The target is the bromodomain of human BAZ1A (UniProt Q9NRL2): GGVHELSAFEQLVVELVRHDDSWPFLKLVSKIQVPDYYDIIKKPIALNIIREKVNKCEYKLASEFIDDIELMFSNCFEYNPRNTSEAKAGTRLQAFFHIQAQKL

The starting binder is an antibody Fv: VH: QVQLQESGPGLVKPSQTLSLTCTVSGGSIDYGYYWHWIRQHPGKGLEWIGHIHYSGRTDYNPSLKSLVTISADTSKNQFSLKLSSVTAADTAVYYCARGPYTSDHYYMDVWGQGTTVTVSS VL: DIQMTQSPSSVSASVGDRVTITCKASQSISSYVAWYQQKPGKAPEPLIYAASYLYSGVPSRFSGSGSGTDFTLTISSLQPEDFATYYCQQANSFPLTFGQGTKLEIK

The predicted pose of the binder on its target:
Amino acid sequence: GGVHELSAFEQLVVELVRHDDSWPFLKLVSKIQVPDYYDIIKKPIALNIIREKVNKCEYKLASEFIDDIELMFSNCFEYNPRNTSEAKAGTRLQAFFHIQAQKL
Amino acid sequence: QVQLQESGPGLVKPSQTLSLTCTVSGGSIDYGYYWHWIRQHPGKGLEWIGHIHYSGRTDYNPSLKSLVTISADTSKNQFSLKLSSVTAADTAVYYCARGPYTSDHYYMDVWGQGTTVTVSS
Amino acid sequence: DIQMTQSPSSVSASVGDRVTITCKASQSISSYVAWYQQKPGKAPEPLIYAASYLYSGVPSRFSGSGSGTDFTLTISSLQPEDFATYYCQQANSFPLTFGQGTKLEIK
Repeated sequence: GGVHELSAFEQLVVELVRHDDSWPFLKLVSKIQVPDYYDIIKKPIALNIIREKVNKCEYKLASEFIDDIELMFSNCFEYNPRNTSEAKAGTRLQAFFHIQAQKL
Repeated sequence: QVQLQESGPGLVKPSQTLSLTCTVSGGSIDYGYYWHWIRQHPGKGLEWIGHIHYSGRTDYNPSLKSLVTISADTSKNQFSLKLSSVTAADTAVYYCARGPYTSDHYYMDVWGQGTTVTVSS
Repeated sequence: DIQMTQSPSSVSASVGDRVTITCKASQSISSYVAWYQQKPGKAPEPLIYAASYLYSGVPSRFSGSGSGTDFTLTISSLQPEDFATYYCQQANSFPLTFGQGTKLEIK
């Protein structure tokens, strides 16, 4: 979209990065630290990649931006059991995101 | 914006398999959503049938579990419902719907228009 | 299965009235309730998620509240377009289940 949409996407990504529960999502999961991650997760994505896509104007519609963020959360919930710190952080950050996304 | 459209036969004979397809436009099914089927019986409320995530994860209503299959075709951007051995009790309006993939709560934020299926001899 | 019981089954009201619809879960579901509006011949449309959050584009006259087992949907001043059937949905566990509906009719 236009300049206003790009600014809104940037503002939302910044809010997600600043949130206390962003820590599992800042960068792609390390294959060295989590050897089986990429056997299970077919479409990896993280906040740094999403932010780069915003900066490069790769999102043409708000729905494309939202889809990448929802993918990020679903990867977390697909890989991590419900009671893990990662899944709990994801649940709280996703709830925050759903509130902020209403403004788009 | 994302739109969902159901398609399939409006009339099905008893004991046959009901087969419906939901076509998604304005977005892709291979993202972080559950893709649901819900039906609404004449003069009654809504009944959740089940859902699928593009990874192949499914959950079905236990009341229908042995009779229902939900599948996804990411190349066509579609997901489908098959319900075997139908009876008149399966006459309903069938909806497809989308909701965010979550760990512990499941809302439906986009619905299709619905398609009427009548099971009759 | 978690049963969702709505009351009243129907309500007759006038434009400008305040209407409250209740939904009771057979066991605690935290705040995991959604509300939908359905007009005749149309698909349900989402109004509220997580008991109290309005979806974008939903008029502010709609509000939701509750936690645990008891939930309400309130329309503060009815408009002509609000005459419809309303459904609650528990979003906590499978199978997902809906209330039986509340038909809001013009008096």

Numbering runs sequentially along each chain. Binder residues are marked heavy or light, and unmarked residues belong to the target. Every structure and outcome here comes from computational prediction, and no binding was measured.

The site is mostly helical. Heavy CDR1 faces Lys43, Leu71 and an acidic patch of Asp67, Asp68 and Glu70, while heavy CDR2 reaches Glu78. Heavy CDR3 lies across Ser74, Phe77, Thr91 and Gln94, and the light chain meets His98, Ile99 and Gln102. Each candidate is built from, and compared with, the best design so far, called the incumbent.

What comes of heavy Y101Q/T102S with light Y53L/L54R? Heavy Tyr101 rests on Ser74 and Phe77, light Tyr53 rests on Ile99, and the other two residues only graze the target. The prediction is about unchanged, and the starting design stays. Heavy Gln101 keeps the packing and hydrogen-bonds to Ser74 and Glu78, but light Leu53 hardly reaches Ile99, so gains and losses may cancel.

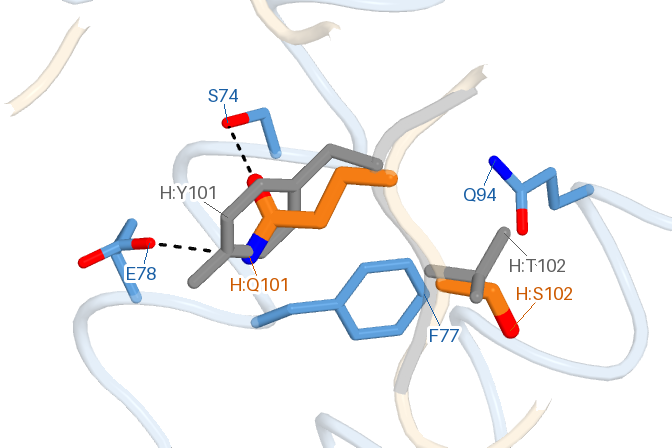
Heavy Y101Q/T102S beside Ser74, Phe77, Glu78 and Gln94, with old side chains gray, new ones orange and target residues blue. Only one of the repeated predictions is pictured each time, with dashes for its possible hydrogen bonds; some don't hold up in repeat predictions, and the text doesn't count them.

How does heavy Y31A/H51S/H53Y fare? Heavy Tyr31 covers Asp67, Asp68 and Leu71, heavy His53 hydrogen-bonds to Glu78, and heavy His51 has no stable contact. The candidate ties in silico and is set aside. Heavy Ala31 touches only Asp67, a retreat perhaps offset by heavy Tyr53 settling against Ser74 and Glu78.

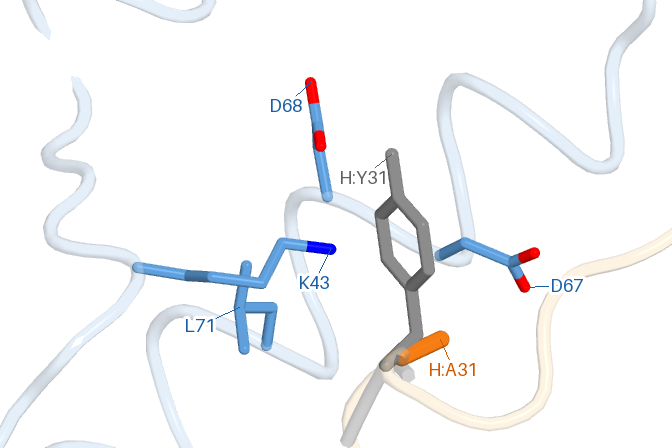
Heavy Y31A with Lys43, Asp67, Asp68 and Leu71.

What about heavy Y34T/H51S/H53Y with light S31Y/A50S? Of these residues, only heavy His53 engages the target, at Glu78. The combination is predicted to stabilize the complex and becomes the incumbent. None of the new residues holds a contact, but heavy Tyr31 gains packing on Lys43 and a hydrogen bond to Asp68, and the heavy Gly32 backbone bonds to Ser74. The benefit may come indirectly, through loop shape, and no single mutation can claim it.

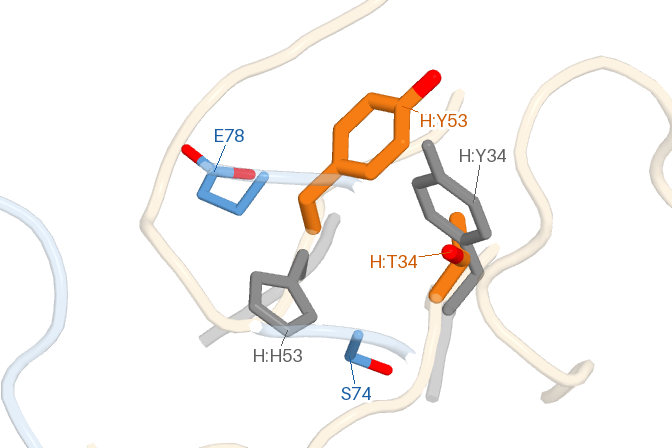
Heavy Y34T/H53Y with Ser74 and Glu78.

Where does heavy Y53R/D59E with light Y31S lead, given that none of the outgoing residues has a lasting contact? It brings a slight predicted gain and is carried forward. Heavy Arg53 only brushes Glu78, and light Tyr49 adds a hydrogen bond to the His98 backbone. Charge attraction to Glu78 could contribute, though the contacts do not settle the cause.

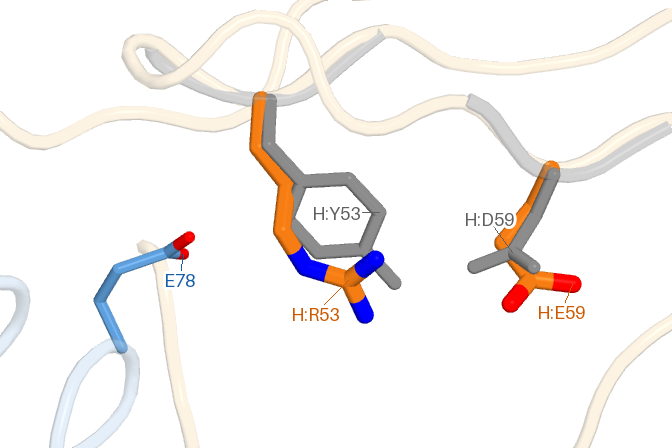
Heavy Y53R/D59E with Glu78.

What happens with heavy G27H and light Y32H, both at positions that sit clear of the target? The candidate slightly underperforms in silico and is dropped. Heavy His27 hydrogen-bonds to Asp67, but light Tyr49 lets go of His98 and heavy Tyr31 loses its packing on Asp68. Those losses may outweigh the new bond.

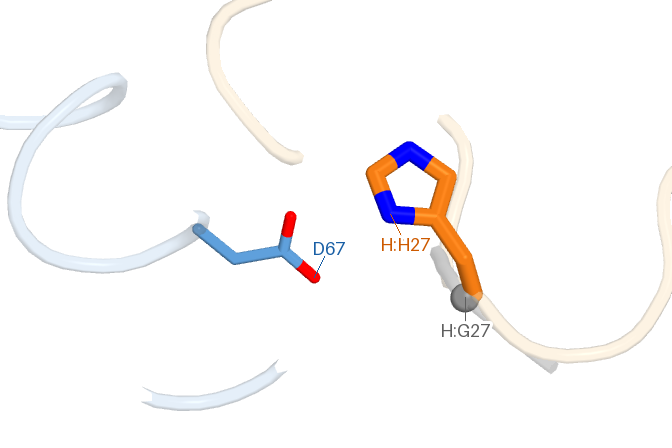
Heavy G27H with Asp67.

How does the complex respond to heavy Y33N/D104R? Heavy Tyr33 hydrogen-bonds to Asp67 and lies against it and Glu70, while heavy Asp104 skims Arg82 and Thr91. The predicted loss is large, and the incumbent stays. No reliable pose emerges, so there are no new contacts to interpret. Removing the ring from the acidic patch could be responsible, as could placing a positive charge near Arg82.

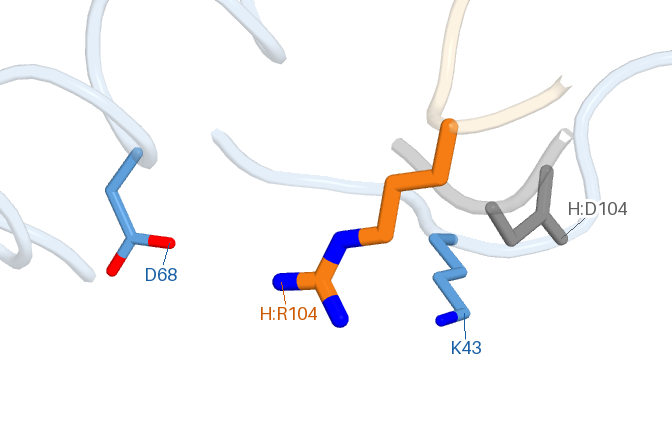
Heavy D104R with Lys43 and Asp68, the old binder overlaid on the new pose.

What does heavy S103T/H105N do? Heavy Ser103 touches Phe77 and hydrogen-bonds to Thr91, whereas heavy His105 has no regular partner. This candidate is a better predicted binder and takes over. Heavy Thr103 keeps those contacts and adds a backbone hydrogen bond to Arg82, and heavy Tyr107 now engages His98. Threonine retains serine's hydroxyl, and its branched side chain may steady the loop, although heavy Asn105 could share the credit.

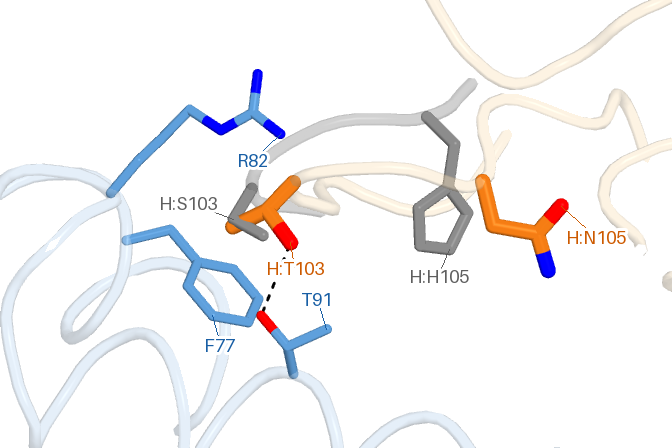
Heavy S103T/H105N with Phe77, Arg82 and Thr91.

What does heavy G27H do alone, replacing a glycine with no hold on the target? The predicted effect is neutral, so it is not kept. Heavy His27 bonds to and leans on Asp67, while heavy Tyr31 leaves Lys43 and heavy Thr103 loses its bond to Arg82. This looks like an even trade.

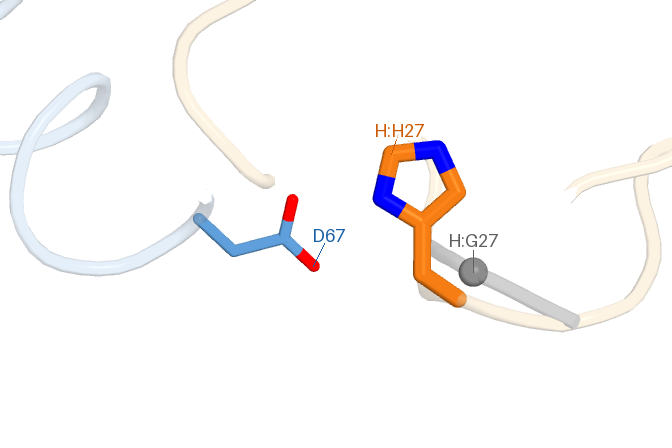
Heavy G27H beside Asp67.

How does heavy Y31L compare, when the tyrosine spans Lys43, Asp67, Asp68 and Leu71? It performs about equally in silico, and the tyrosine stays. Heavy Leu31 reaches only Asp67, and heavy Tyr106 bonds to Arg82 in place of heavy Thr103. The ring's broad footprint apparently matters less than its size suggests.

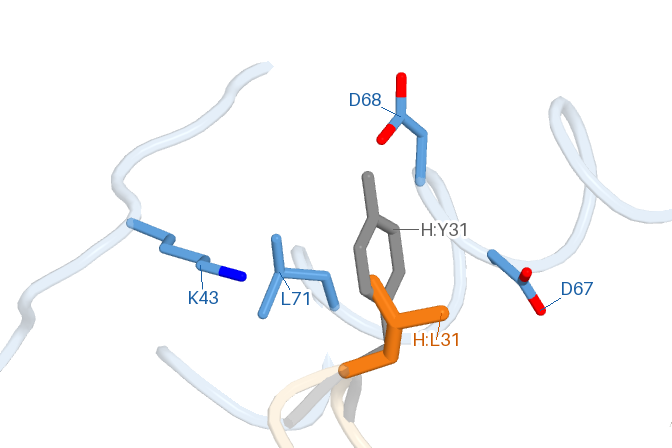
Heavy Y31L with Lys43, Asp67, Asp68 and Leu71.

What follows from heavy R53Y with light Y32H? Neither outgoing residue keeps a contact in the incumbent. Predicted stability hardly moves, and the pair is not adopted. The new side chains also stay clear of the target. Elsewhere, heavy Gly32 gains a backbone bond to Ser74, while packing is lost between heavy Tyr54 and Leu71 and between heavy Tyr107 and His98.

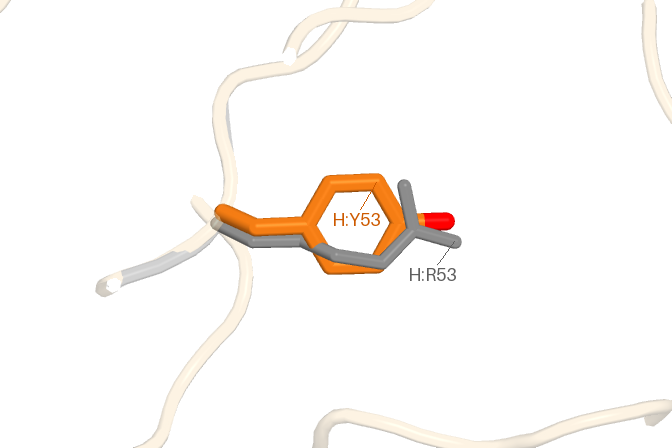
Heavy R53Y, with no target residue near enough to draw.

How does heavy G27H with light Y32H behave on the present incumbent, where both positions still lack a partner? The result is a computed draw, and the incumbent holds. Heavy His27 packs against and hydrogen-bonds to Ser63 and Asp67, while light His32 remains unengaged. Added contacts evidently do not guarantee a predicted gain.

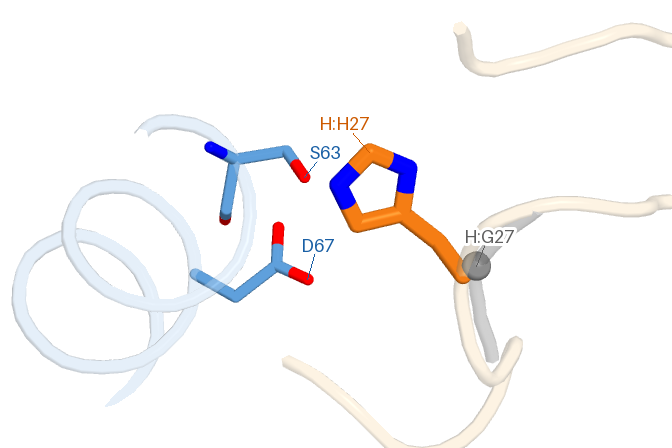
Heavy G27H with Ser63 and Asp67.

What is the effect of heavy R53Y/T103G with light S31D? Only heavy Thr103 is engaged, with Phe77, Arg82 and Thr91. The set is predicted to destabilize the complex and is discarded. Heavy Gly103 keeps the backbone bond to Arg82 but loses Phe77 and Thr91, and packing on His98 thins too. The missing side chain and a more flexible loop are plausible causes, though the other mutations cannot be excluded.

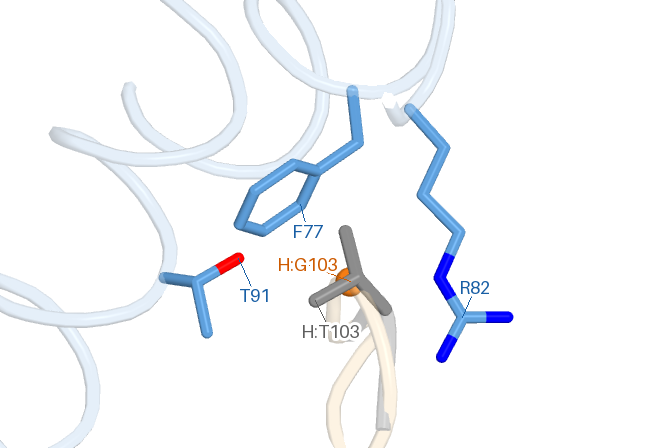
Heavy T103G with Phe77, Arg82 and Thr91.

What if heavy G27H is paired with light S50Y, again replacing residues without stable contacts? The candidate slightly outperforms the incumbent in silico and replaces it. Heavy His27 engages Asp67 as before, and light Tyr50 reaches Ala95. Since heavy G27H alone is neutral on the same background, the larger light-chain side chain probably tips the balance, by itself or together with the histidine.

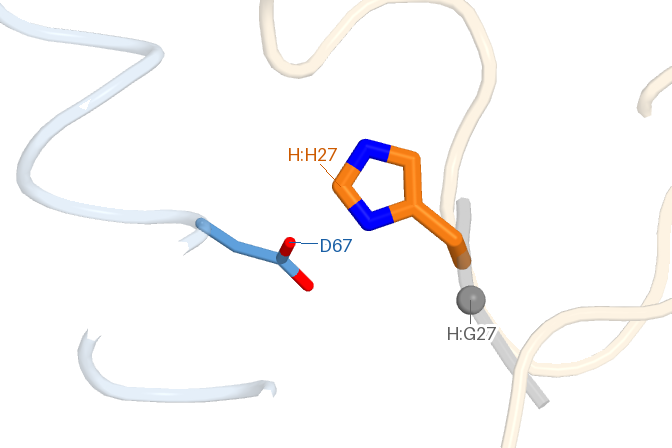
Heavy G27H next to Asp67.

What does light Y32H do by itself, with the tyrosine standing off the target? There is no clear predicted gain or loss, and it is left out. Light His32 finds no partner either. Across the interface, heavy Tyr31 shifts from Lys43 and Asp68 to Asp67.

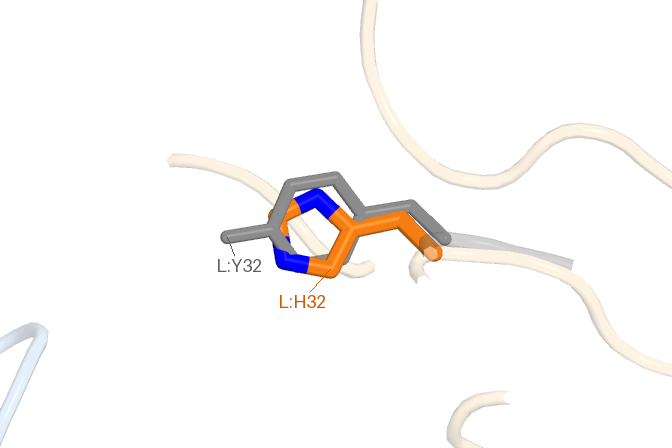
Light Y32H, with no target residue within drawing distance.

How does heavy H27E fare, replacing the histidine that packs against and hydrogen-bonds to Asp67? It is a far poorer predicted binder, so the histidine stays. Heavy Glu27 puts a negative charge beside that of Asp67. Glycine does about as well as histidine here without any bond, which points to repulsion as the main cause.

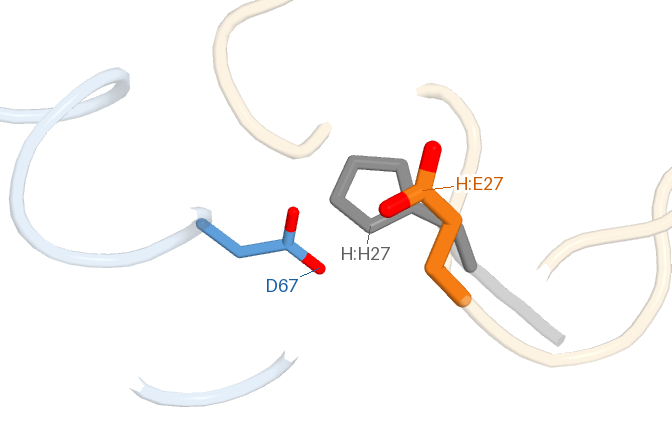
Heavy H27E with Asp67.

What does heavy R53Y with light Y32H yield on this background? Heavy Arg53 just grazes Glu78, and light Tyr32 has no firm contact. The pair is predicted to stabilize the complex slightly and is adopted. Heavy Tyr53 merely brushes Arg82, light His32 stays off the target, and heavy Thr102 gains packing on Gln94. Direct contacts explain little, and the pair's earlier tie suggests that its effect depends on context.

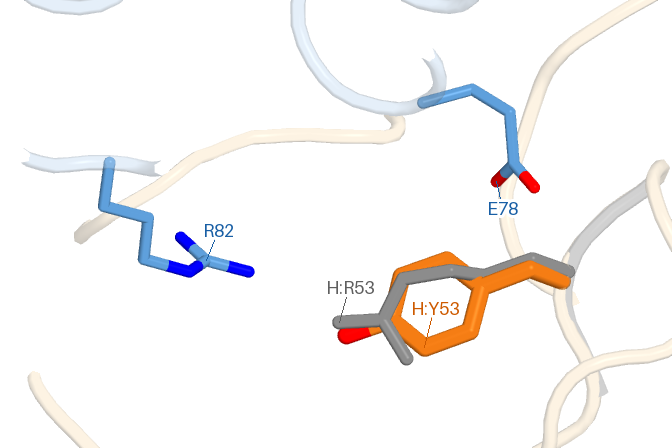
Heavy R53Y with Glu78 and Arg82.

What happens when light H32Y restores tyrosine in place of that unengaged histidine? A slight predicted loss follows, and the histidine is retained. Light Tyr32 makes no contact itself, but light Tyr50 loses its packing on Ala95 and His98, and heavy Thr102 slips from Gln94. In this background, the histidine may help neighboring loops sit against the target.

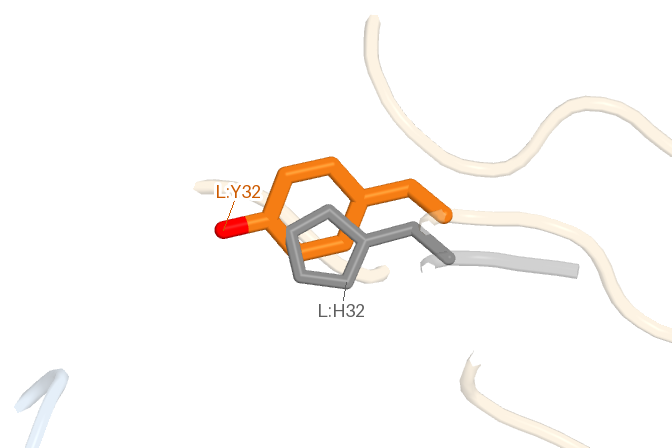
Light H32Y, with no target residue close enough to show.

Where does heavy Y31R/T102W with light Y53N lead? Heavy Tyr31 contacts Lys43, Asp68 and Leu71, heavy Thr102 touches Gln94, and light Tyr53 covers Ile99 and Gln102. The candidate underperforms by a wide margin in silico and is rejected. Its placement is too uncertain to assign contacts. Other substitutions at all three positions are tolerated in earlier candidates, so these particular side chains, perhaps the bulky tryptophan, or their combination may be the problem.

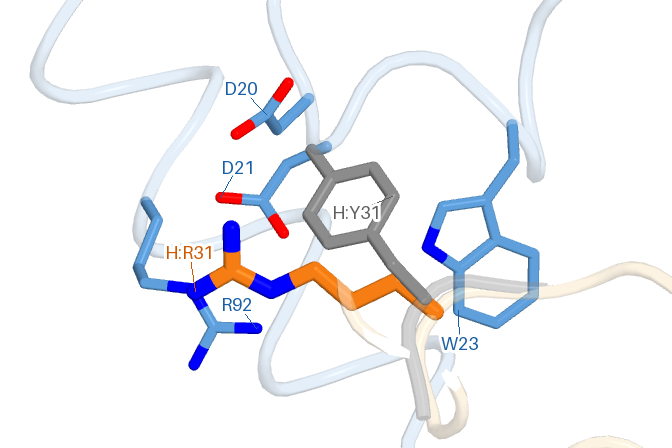
Heavy Y31R with Asp20, Asp21, Trp23 and Arg92, the old binder overlaid on the new pose.

What comes of exchanging one ring for another with heavy Y54H? The tyrosine lies against Leu71, Ser74 and Glu78, and hydrogen-bonds to Asn75 and to the backbone at Ser74 and Asn75. The mutation gives a poorer predicted binder and is not kept. Heavy His54 scarcely reaches Ser74, suggesting that histidine is too short to supply either the packing or the bonds.

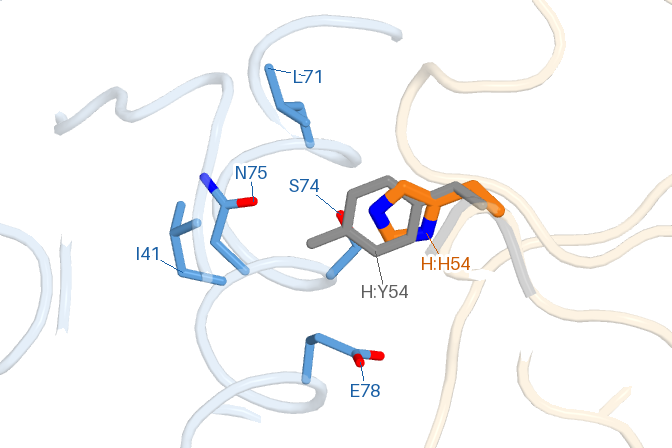
Heavy Y54H with Ile41, Leu71, Ser74, Asn75 and Glu78.

The best design overall carries heavy G27H/Y34T/H51S/H53Y/D59E/S103T/H105N and light Y32H/A50Y. It is a far better predicted binder than the start, and its interface is modelled with confidence.

Its sequence is: VH: QVQLQESGPGLVKPSQTLSLTCTVSGHSIDYGYTWHWIRQHPGKGLEWIGSIYYSGRTEYNPSLKSLVTISADTSKNQFSLKLSSVTAADTAVYYCARGPYTTDNYYMDVWGQGTTVTVSS VL: DIQMTQSPSSVSASVGDRVTITCKASQSISSHVAWYQQKPGKAPEPLIYYASYLYSGVPSRFSGSGSGTDFTLTISSLQPEDFATYYCQQANSFPLTFGQGTKLEIK

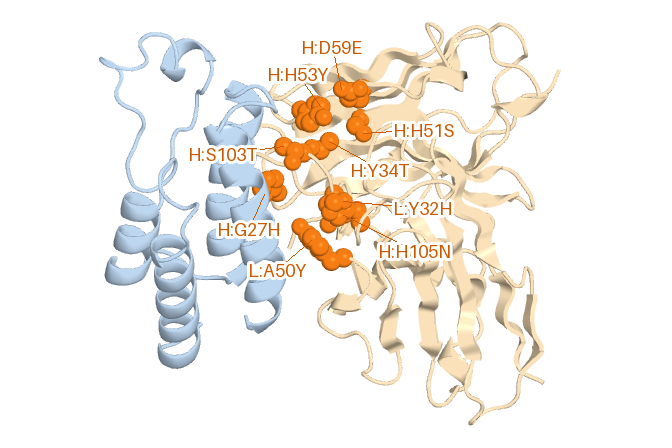
The whole final complex, with the target pale blue, the binder pale orange and side chains that differ from the start as orange spheres.

Against this target, the predictions favor side chains that can both pack and hydrogen-bond along the helices. The clearest case is tyrosine at heavy 54, reaching from Leu71 to Glu78. Heavy 103 appears to suit a small hydroxyl-bearing residue such as threonine, between Phe77 and Thr91. Heavy Tyr33 on the acidic patch and light Tyr50 on Ala95 and His98 also look worth keeping, although the evidence for these last three positions comes from combined mutations.

In the modelled interface, heavy Asp30 and heavy Arg57 pair with the opposite charges of Lys43 and Glu78, and heavy Tyr107 and light Tyr49 lie against His98, though no candidate tests them. Heavy 31 tolerates leucine, and heavy 101 seems to accept glutamine. Positions off the interface, such as light 32, can matter slightly depending on the rest of the design.

The predictions argue against a negative charge at heavy 27, beside Asp67, where histidine or glycine is acceptable, and against shortening heavy 54 to histidine. With less certainty about the individual culprits, they also disfavor glycine at heavy 103, heavy Y33N/D104R, and heavy Y31R/T102W combined with light Y53N.